Student: The target is ribosomal silencing factor RsfS from Spirochaetota: MKRAALALAEEISSHKGENTVLIDLTGKSSWTDYFLISTVNSLGHLKGMVRNVKERLAELGVELLQRHKRIGEDGWELIDCGFLVIHLMTKEMRDFYDLERLWFEGDVIFRE

The starting nanobody, numbered sequentially along its chain, is: QVQLVESGGGLVQAGGSLRLSCAASGSVSSILAMGWYRQAPGKERELVAAINLVSGKIYYADSVKGRFTISRDNAKNTVYLQMNSLKPEDTAVYYCAATLRNLLDEYWGQGTQVTVSS

This is the structural model for those sequences.
């Protein structure tokens, strides 16, 4: 679980995701164990990153869940693996939502 | 466990104005942000405007900046979209949406039609 989450954080960073942060919520959250957030620089970068992340998850044998789906084009994509939730956002959307402030109780285990 | 009800749509002449309302009920304290999306026939649903109810930050799409204003009335758990200087390209179904603090749950209204005639 943790090894797969770290692999995704490194994958995202290697494809130019900026300010990539992985937070360990194990034992502190009922809906996921790991929270991963990264910034993309355009909608095109966002779409390419979603493809890269899904391909990497398939290589790792990680299945996607459909607890909820995001609708519309807004510079924010969510990829839900259950144990790991990945947020990919443009800078504008990341600043707007300020998501990591909501999870300040977790332990940061990757930051680039 | 959040319900959203939109109102205020309709038919208006180009250059005119409309005000949309979105009333939230249920577990309203769990809402992080509320906003408006729109979807024209044959197009993807796009984010138009949003307000973060915790921080007060506001977002507008470039296509509506200076023409649309989002606001809130916390006492009524209602968000408004004032749409001025309307253009035919603003014609769409407008949906209210709420994103919860858990970052997974989203709720949507049924939508309200806005039609702008030339």
């Amino acid at each position: 679980m943790k090894r797969a989450a770290l692999a995704l954080a490194e994958e995202i960073s290697s494809h130019k995701g900026e300010n990539t942060v992985l937070i360990d919520l194990t034992g502190k959250s009922s809906w996921t164990d790991y929270f991963l957030i990264s910034t993309v620089n355009s909608l095109g970068h966002l779409k390419g990153m979603v493809r890269n992340v899904k391909e990497r998850l398939a290589e790792l044998g990680v299945e996607l869940l459909q607890r909820h789906k995001r609708i519309g084009e807004d510079g924010w994509e969510l990829i839900d693996c259950g144990f790991l939730v990945i947020h990919l956002m443009t800078k504008e959307m990341r600043d707007f939502y300020d998501l990591e402030r909501l999870w300040f109780e977790g332990d940061v285990i990757f930051r680039e | 466990q959040v319900q959203l009800v939109e109102s205020g749509g309709g038919l208006v002449q180009a250059g005119g104005s409309l005000r949309l309302s979105c009333a939230a009920s249920g577990s309203v304290s769990s809402i992080l942000a509320m906003g408006w999306y729109r979807q024209a026939p044959g197009k993807e649903r796009e984010l138009v405007a949003a307000i973060n109810l915790v921080s007060g930050k506001i977002y507008y799409a470039d296509s509506v900046k200076g023409r649309f204003t989002i606001s809130r009335d916390n006492a009524k758990n209602t968000v408004y979209l004032q749409m001025n200087s309307l253009k035919p390209e603003d014609t769409a179904v407008y949906y209210c949406a709420a994103t919860l603090r858990n970052l997974l749950d989203e709720y949507w209204g049924q939508g309200t039609q806005v039609t702008v005639s030339s």

Tutor: All structures and binding effects here are computed rather than measured, so they may be mistaken.

Student: What does the first swap, L104I in the binder's CDR3, do?

Tutor: It is predicted to be harmless but no help, so the starting design remains the running best. Leu104 rests against the target's Trp31, Leu78 and Val85. Isoleucine, equally greasy but branched nearer the backbone, only grazes Leu78, Val85 and their neighbours, a looser fit that appears to be tolerated.

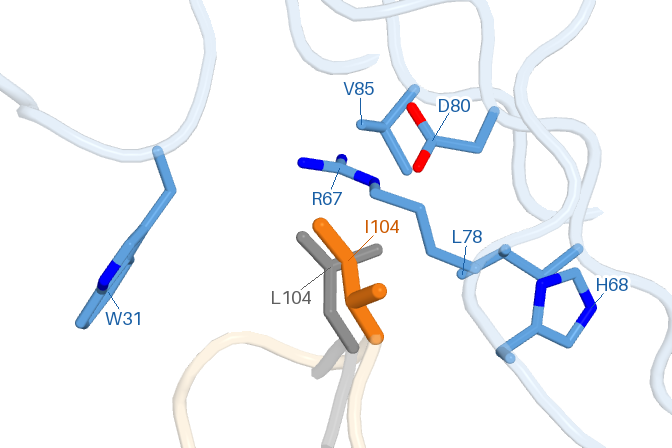
L104I near target Trp31, Leu78 and Val85, with the old side chain gray, the new one orange and target residues blue. Here and below, any dashes link polar atoms that lie close in one sampled model; some don't hold up in repeat predictions, and the text doesn't count them.

Student: What about N52F in CDR2 together with D105T in CDR3?

Tutor: Predicted binding is far weaker, and both are dropped. Asn52 lies against target Phe96 and hydrogen-bonds to its backbone, while Asp105 only brushes target His68. The variant has no reliable modelled arrangement on the target, and this round alone cannot divide the blame.

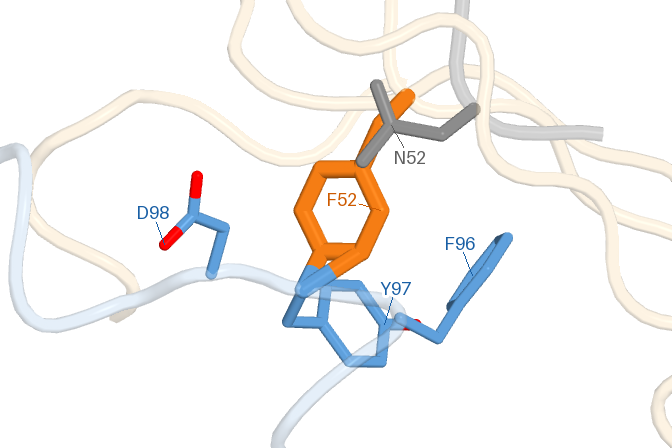
N52F beside target Phe96, Tyr97 and Asp98.

Student: And N52V alone?

Tutor: That is predicted to be very harmful too, again leaving the binder's placement uncertain. Valine is close to asparagine in size, but like phenylalanine it cannot hydrogen-bond through its side chain. The link to the backbone of target Phe96 is therefore probably important, and Asn52 stays.

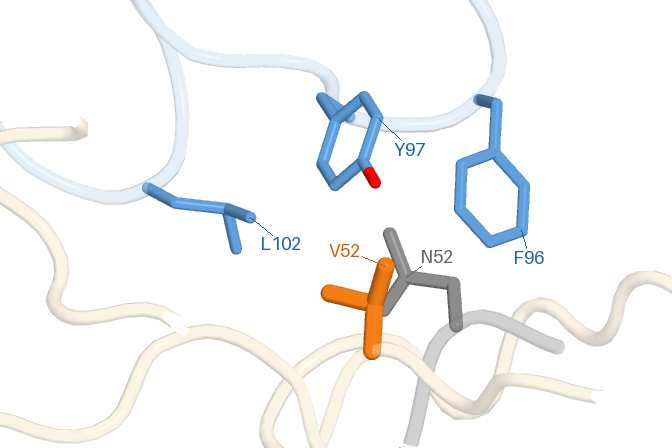
N52V beside target Phe96, Tyr97 and Leu102.

Student: How does E106F in CDR3 fare?

Tutor: Computed binding goes up sharply, making this the running best. Glu106 forms a salt bridge with target Arg70; phenylalanine gives that up but still lies against the arginine. An exposed salt bridge often gains little over hydration, and a flat ring may cover arginine better. Hydrogen bonds also appear elsewhere: binder Thr99 to target Tyr97, binder Trp108 to the backbone of target Lys69, and between the backbones of binder Leu47 and target Glu73.

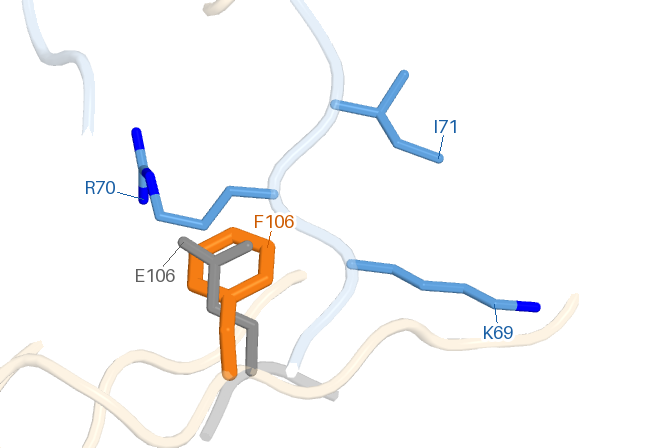
E106F with target Lys69, Arg70 and Ile71.

Student: With Phe106 carried forward, what does N102A in CDR3 do?

Tutor: It is predicted to diminish binding and is discarded. Asn102 leans on target Trp31, which alanine scarcely reaches, so length seems to matter. Other contacts slip too, including binder Ala33 against target Tyr97.

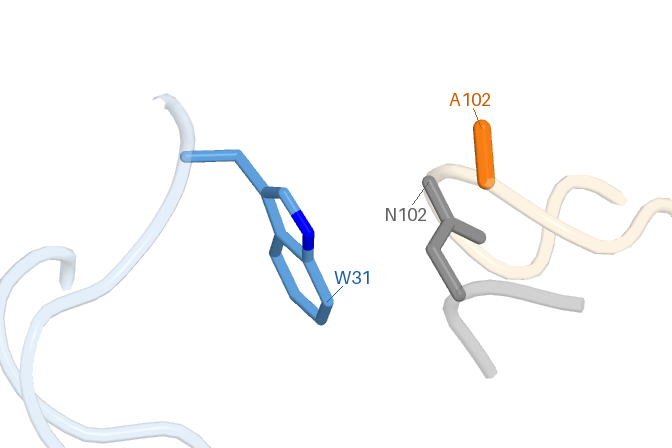
N102A next to target Trp31.

Student: What happens with L32F in CDR1?

Tutor: Computed binding goes down, so Leu32 stays. Leucine and phenylalanine both sit against the target's Tyr97 and Leu102, and the contacts do not explain the loss.

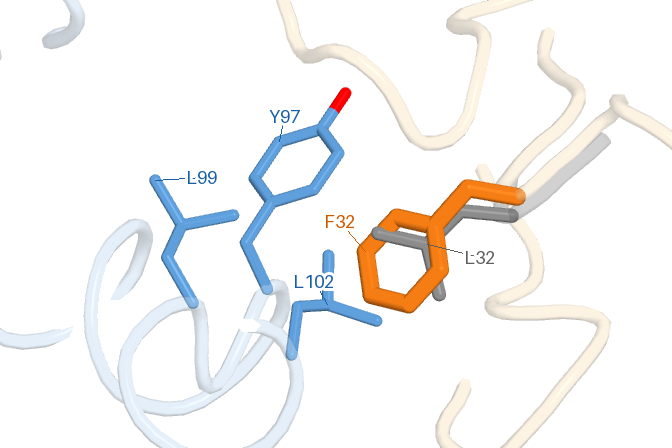
L32F near target Tyr97, Leu99 and Leu102.

Student: Suppose L32F comes with T99S in CDR3?

Tutor: The pair is predicted to destabilize the complex, and neither is kept. Phe32 now also reaches target Leu99. Serine, lacking threonine's methyl group, loses close contact with target Trp76 and Tyr97, along with the hydrogen bond to Tyr97. Since L32F is unfavorable alone, serine's share is unclear.

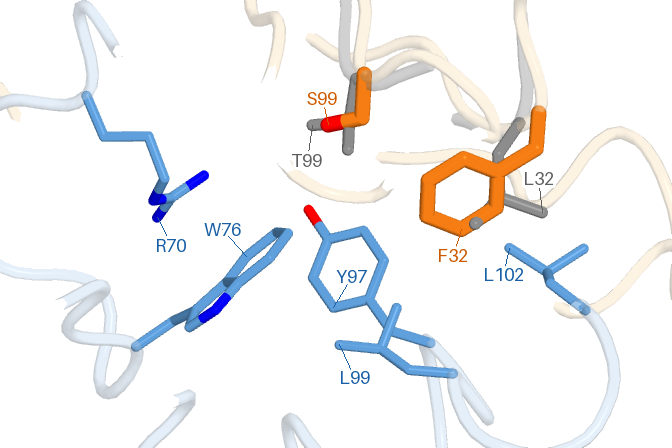
L32F and T99S among target Trp76, Tyr97, Leu99 and Leu102.

Student: What does L104I do now that Phe106 is present?

Tutor: Predicted binding is about the same, and the running best keeps leucine. Here Leu104 meets the target's Trp31, Arg67, Leu78 and Asp80, whereas isoleucine meets Trp31 and Val85. This patch seems to accept either hydrophobic shape.

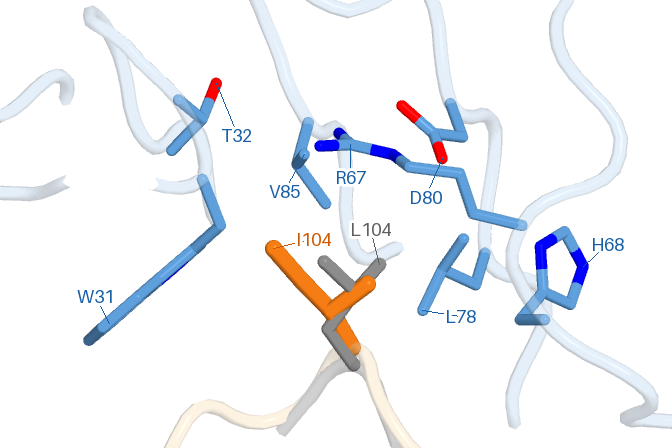
L104I with target Trp31, Arg67, Leu78, Asp80 and Val85.

Student: And next door in CDR3, L103Y?

Tutor: This swap is predicted to stabilize the complex and joins the running best. Leu103 touches target Phe35 and Leu99. Tyrosine keeps those, extends to Tyr97 and Leu102, and hydrogen-bonds to the target's Arg101 and the backbone of its Tyr97 and Asp98. A ring tipped with a hydroxyl plausibly suits a greasy pocket with a polar rim. The gain comes even though binder Leu32 loses its packing and binder Thr99 its hydrogen bond.

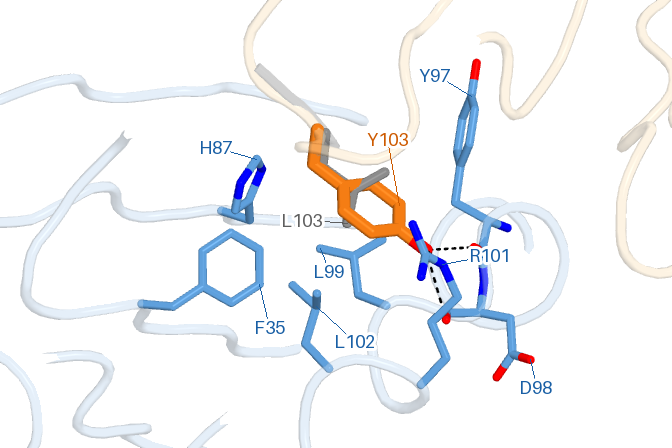
L103Y among target Phe35, Tyr97, Asp98, Leu99, Arg101 and Leu102.

Student: What comes of S55K in CDR2 plus L104I?

Tutor: Computed binding holds level, so neither is adopted. Ser55 only skims target Phe96, while lysine makes a salt bridge with target Asp98. At 104, isoleucine trades target Leu78 for Trp31, Thr32, Phe35, Arg67 and Val85. The added contacts bring no net benefit, perhaps partly because pinning down a flexible, hydrated lysine has a cost.

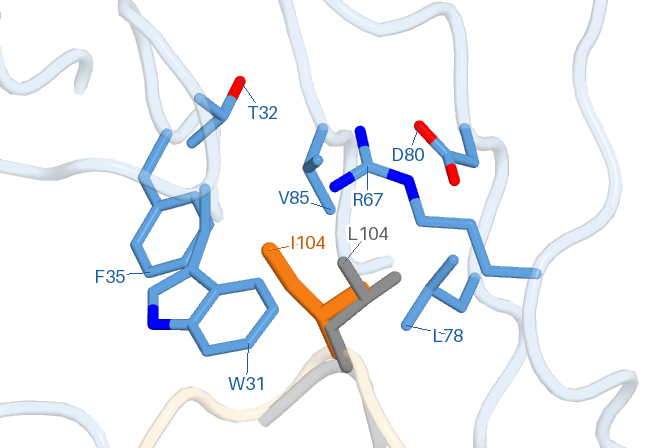
L104I amid target Trp31, Thr32, Phe35, Arg67, Leu78 and Val85.

Student: How does the round with F106Q go?

Tutor: It is predicted to destabilize the complex greatly, and Phe106 stays. The ring lies against target Arg70, but glutamine makes only glancing contact with Arg70 and Lys69. The binder's framework Tyr37 also loses its hydrogen bond and packing with target Asp74. Glutamine and glutamate both do poorly here, which suggests that the ring itself matters, beyond removing a negative charge.

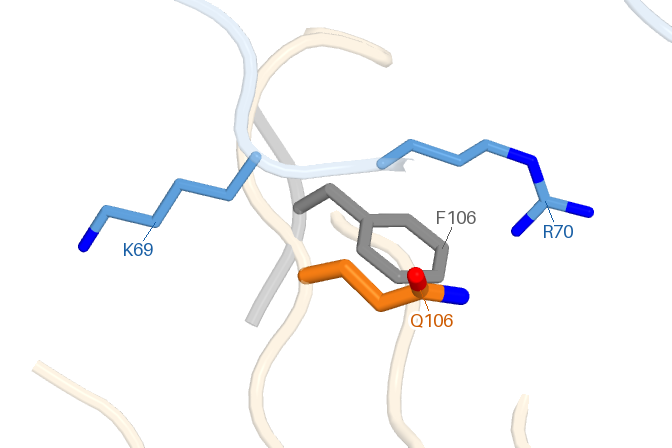
F106Q beside target Lys69 and Arg70.

Student: What about N102G?

Tutor: Predicted binding is weaker, so Asn102 remains. Glycine, like alanine, gives up most of the contact with target Trp31. Binder Tyr103 also rearranges, gaining target Ser30 and Trp31 but losing its hold on Tyr97. The asparagine side chain may help position the loop as well as cover Trp31.

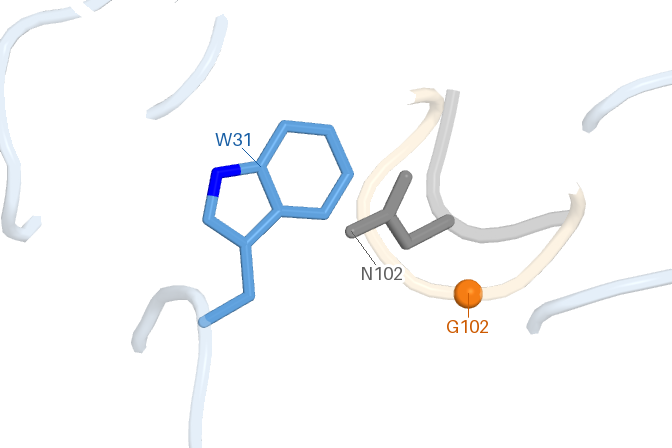
N102G next to target Trp31.

Student: And Y103W?

Tutor: It is predicted to be harmful and is set aside. Tryptophan contacts the same target residues that surround tyrosine's ring: Phe35, Tyr97, Leu99 and Leu102. However, it lacks the hydrogen bonds to target Arg101 and the Tyr97 and Asp98 backbone, which points to tyrosine's hydroxyl as the useful difference.

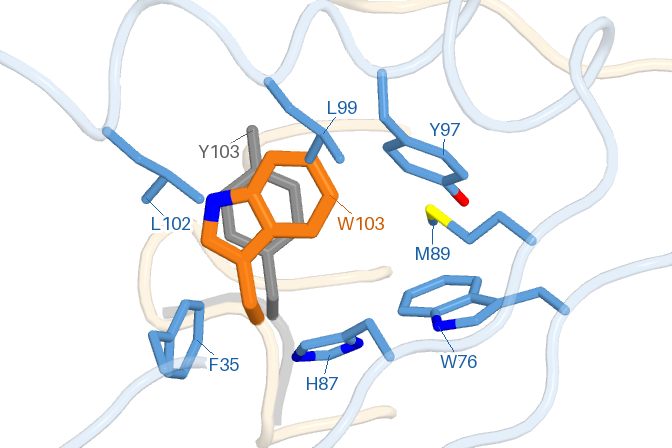
Y103W among target Phe35, Tyr97, Leu99 and Leu102.

Student: What does A33V in CDR1 do together with L104I?

Tutor: The pair is predicted to boost binding, and both enter the running best. Valine sits against target Phe96 and Tyr97 as alanine does, possibly filling the space by those rings more fully. Ile104 again exchanges target Leu78 for Trp31, Thr32, Phe35, Arg67 and Val85. The earlier neutral rounds with L104I hint that valine contributes, but A33V is never tested alone, so the credit belongs to the pair.

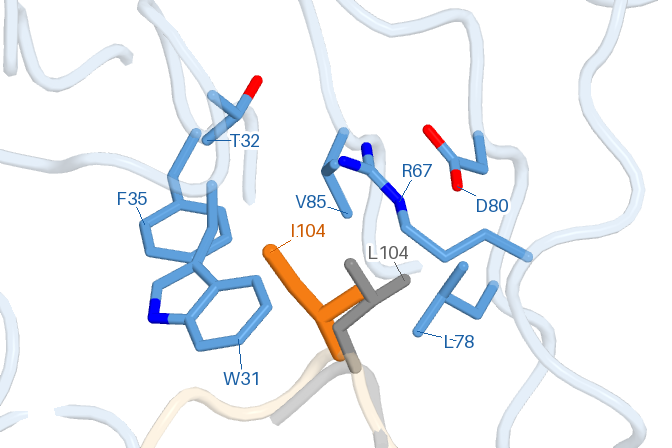
L104I with target Trp31, Thr32, Phe35, Arg67, Leu78 and Val85.

Student: How about I58T in CDR2 with Y103A?

Tutor: Computed binding goes down, and both are left behind. Position 58 hardly meets target Phe96 with either side chain. Ala103 touches target Leu99 and Trp103, but gives up tyrosine's hydrogen bonds and its packing against target Tyr97 and Leu102. That is the likelier cause, though the swaps are not separated.

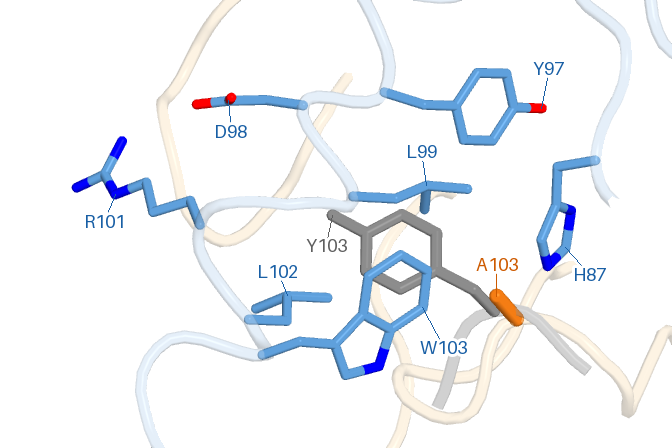
Y103A near target His87, Tyr97, Asp98, Leu99, Leu102 and Trp103.

Student: What follows from V33L combined with F106Y?

Tutor: They are predicted to diminish binding severely, so the running best stands. Val33 normally abuts target Phe96 and Tyr97, and Phe106 abuts target Arg70, but this variant yields no trustworthy structure for comparison. Leucine might crowd the rings, or the added hydroxyl might fit badly; either or both could be responsible.

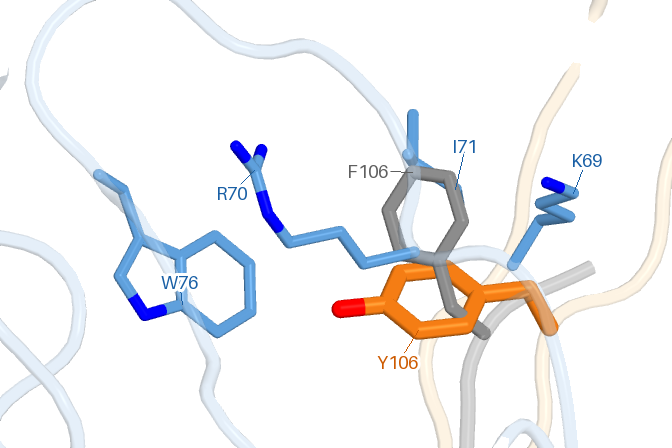
F106Y near target Lys69, Arg70, Ile71 and Trp76.

Student: And F106W by itself?

Tutor: Predicted binding is much weaker, and phenylalanine is retained. Tryptophan leaves target Arg70 for Ile71 and Trp76. Meanwhile, binder Arg45 and Trp108 lose their hydrogen bonds to the target backbone at Glu73 and Lys69, respectively. The larger ring probably disturbs the way this target loop meets the framework.

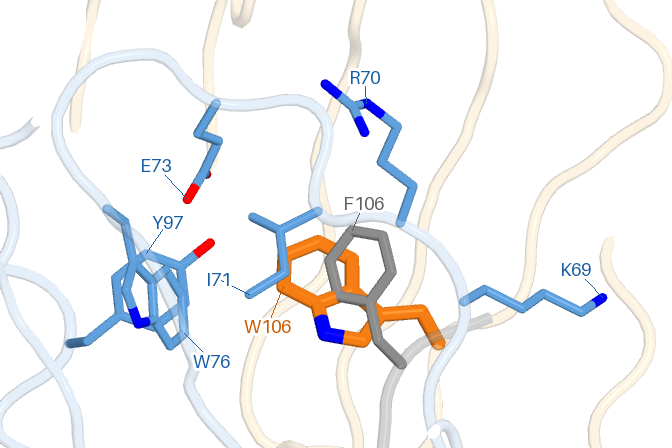
F106W among target Lys69, Arg70, Ile71, Glu73 and Trp76.

Student: Which design is best overall?

Tutor: The one carrying A33V, L103Y, L104I and E106F. Its predicted binding is far stronger than the starting design's, and its interface is modelled with confidence. Its sequence is: QVQLVESGGGLVQAGGSLRLSCAASGSVSSILVMGWYRQAPGKERELVAAINLVSGKIYYADSVKGRFTISRDNAKNTVYLQMNSLKPEDTAVYYCAATLRNYIDFYWGQGTQVTVSS

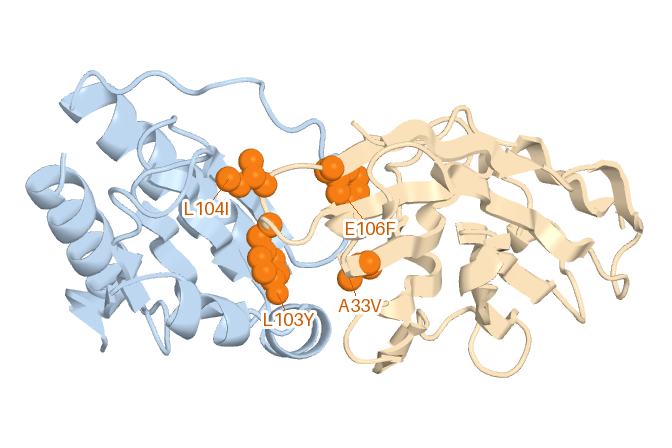
The final complex, with the target pale blue, the binder pale orange and the side chains that differ from the start as orange spheres.

Student: So what does this target want from a binder?

Tutor: In CDR3, the predictions favor phenylalanine at 106 against target Arg70, and tyrosine at 103, which combines packing near target Leu99 and Leu102 with hydrogen bonds to the Tyr97 and Asp98 backbone. They also favor Asn102 against target Trp31 and an aliphatic residue at 104, with isoleucine doing best when paired with Val33 beside target Phe96 and Tyr97.

In CDR2, they favor Asn52 bonded to the backbone of target Phe96. The binder's framework residues Tyr37, Arg45, Leu47 and Trp108 hold the target loop from Lys69 to Asp74, although no swap tests them.

The predictions argue against hydrophobic replacements at binder position 52, phenylalanine at 32, tiny residues at 102 and losing the tyrosine at 103. At 106, they disfavor both flexible polar side chains and the bulkier tryptophan. A close fit and hydrogen bonds to the target's backbone appear to count for more here than salt bridges or sheer size.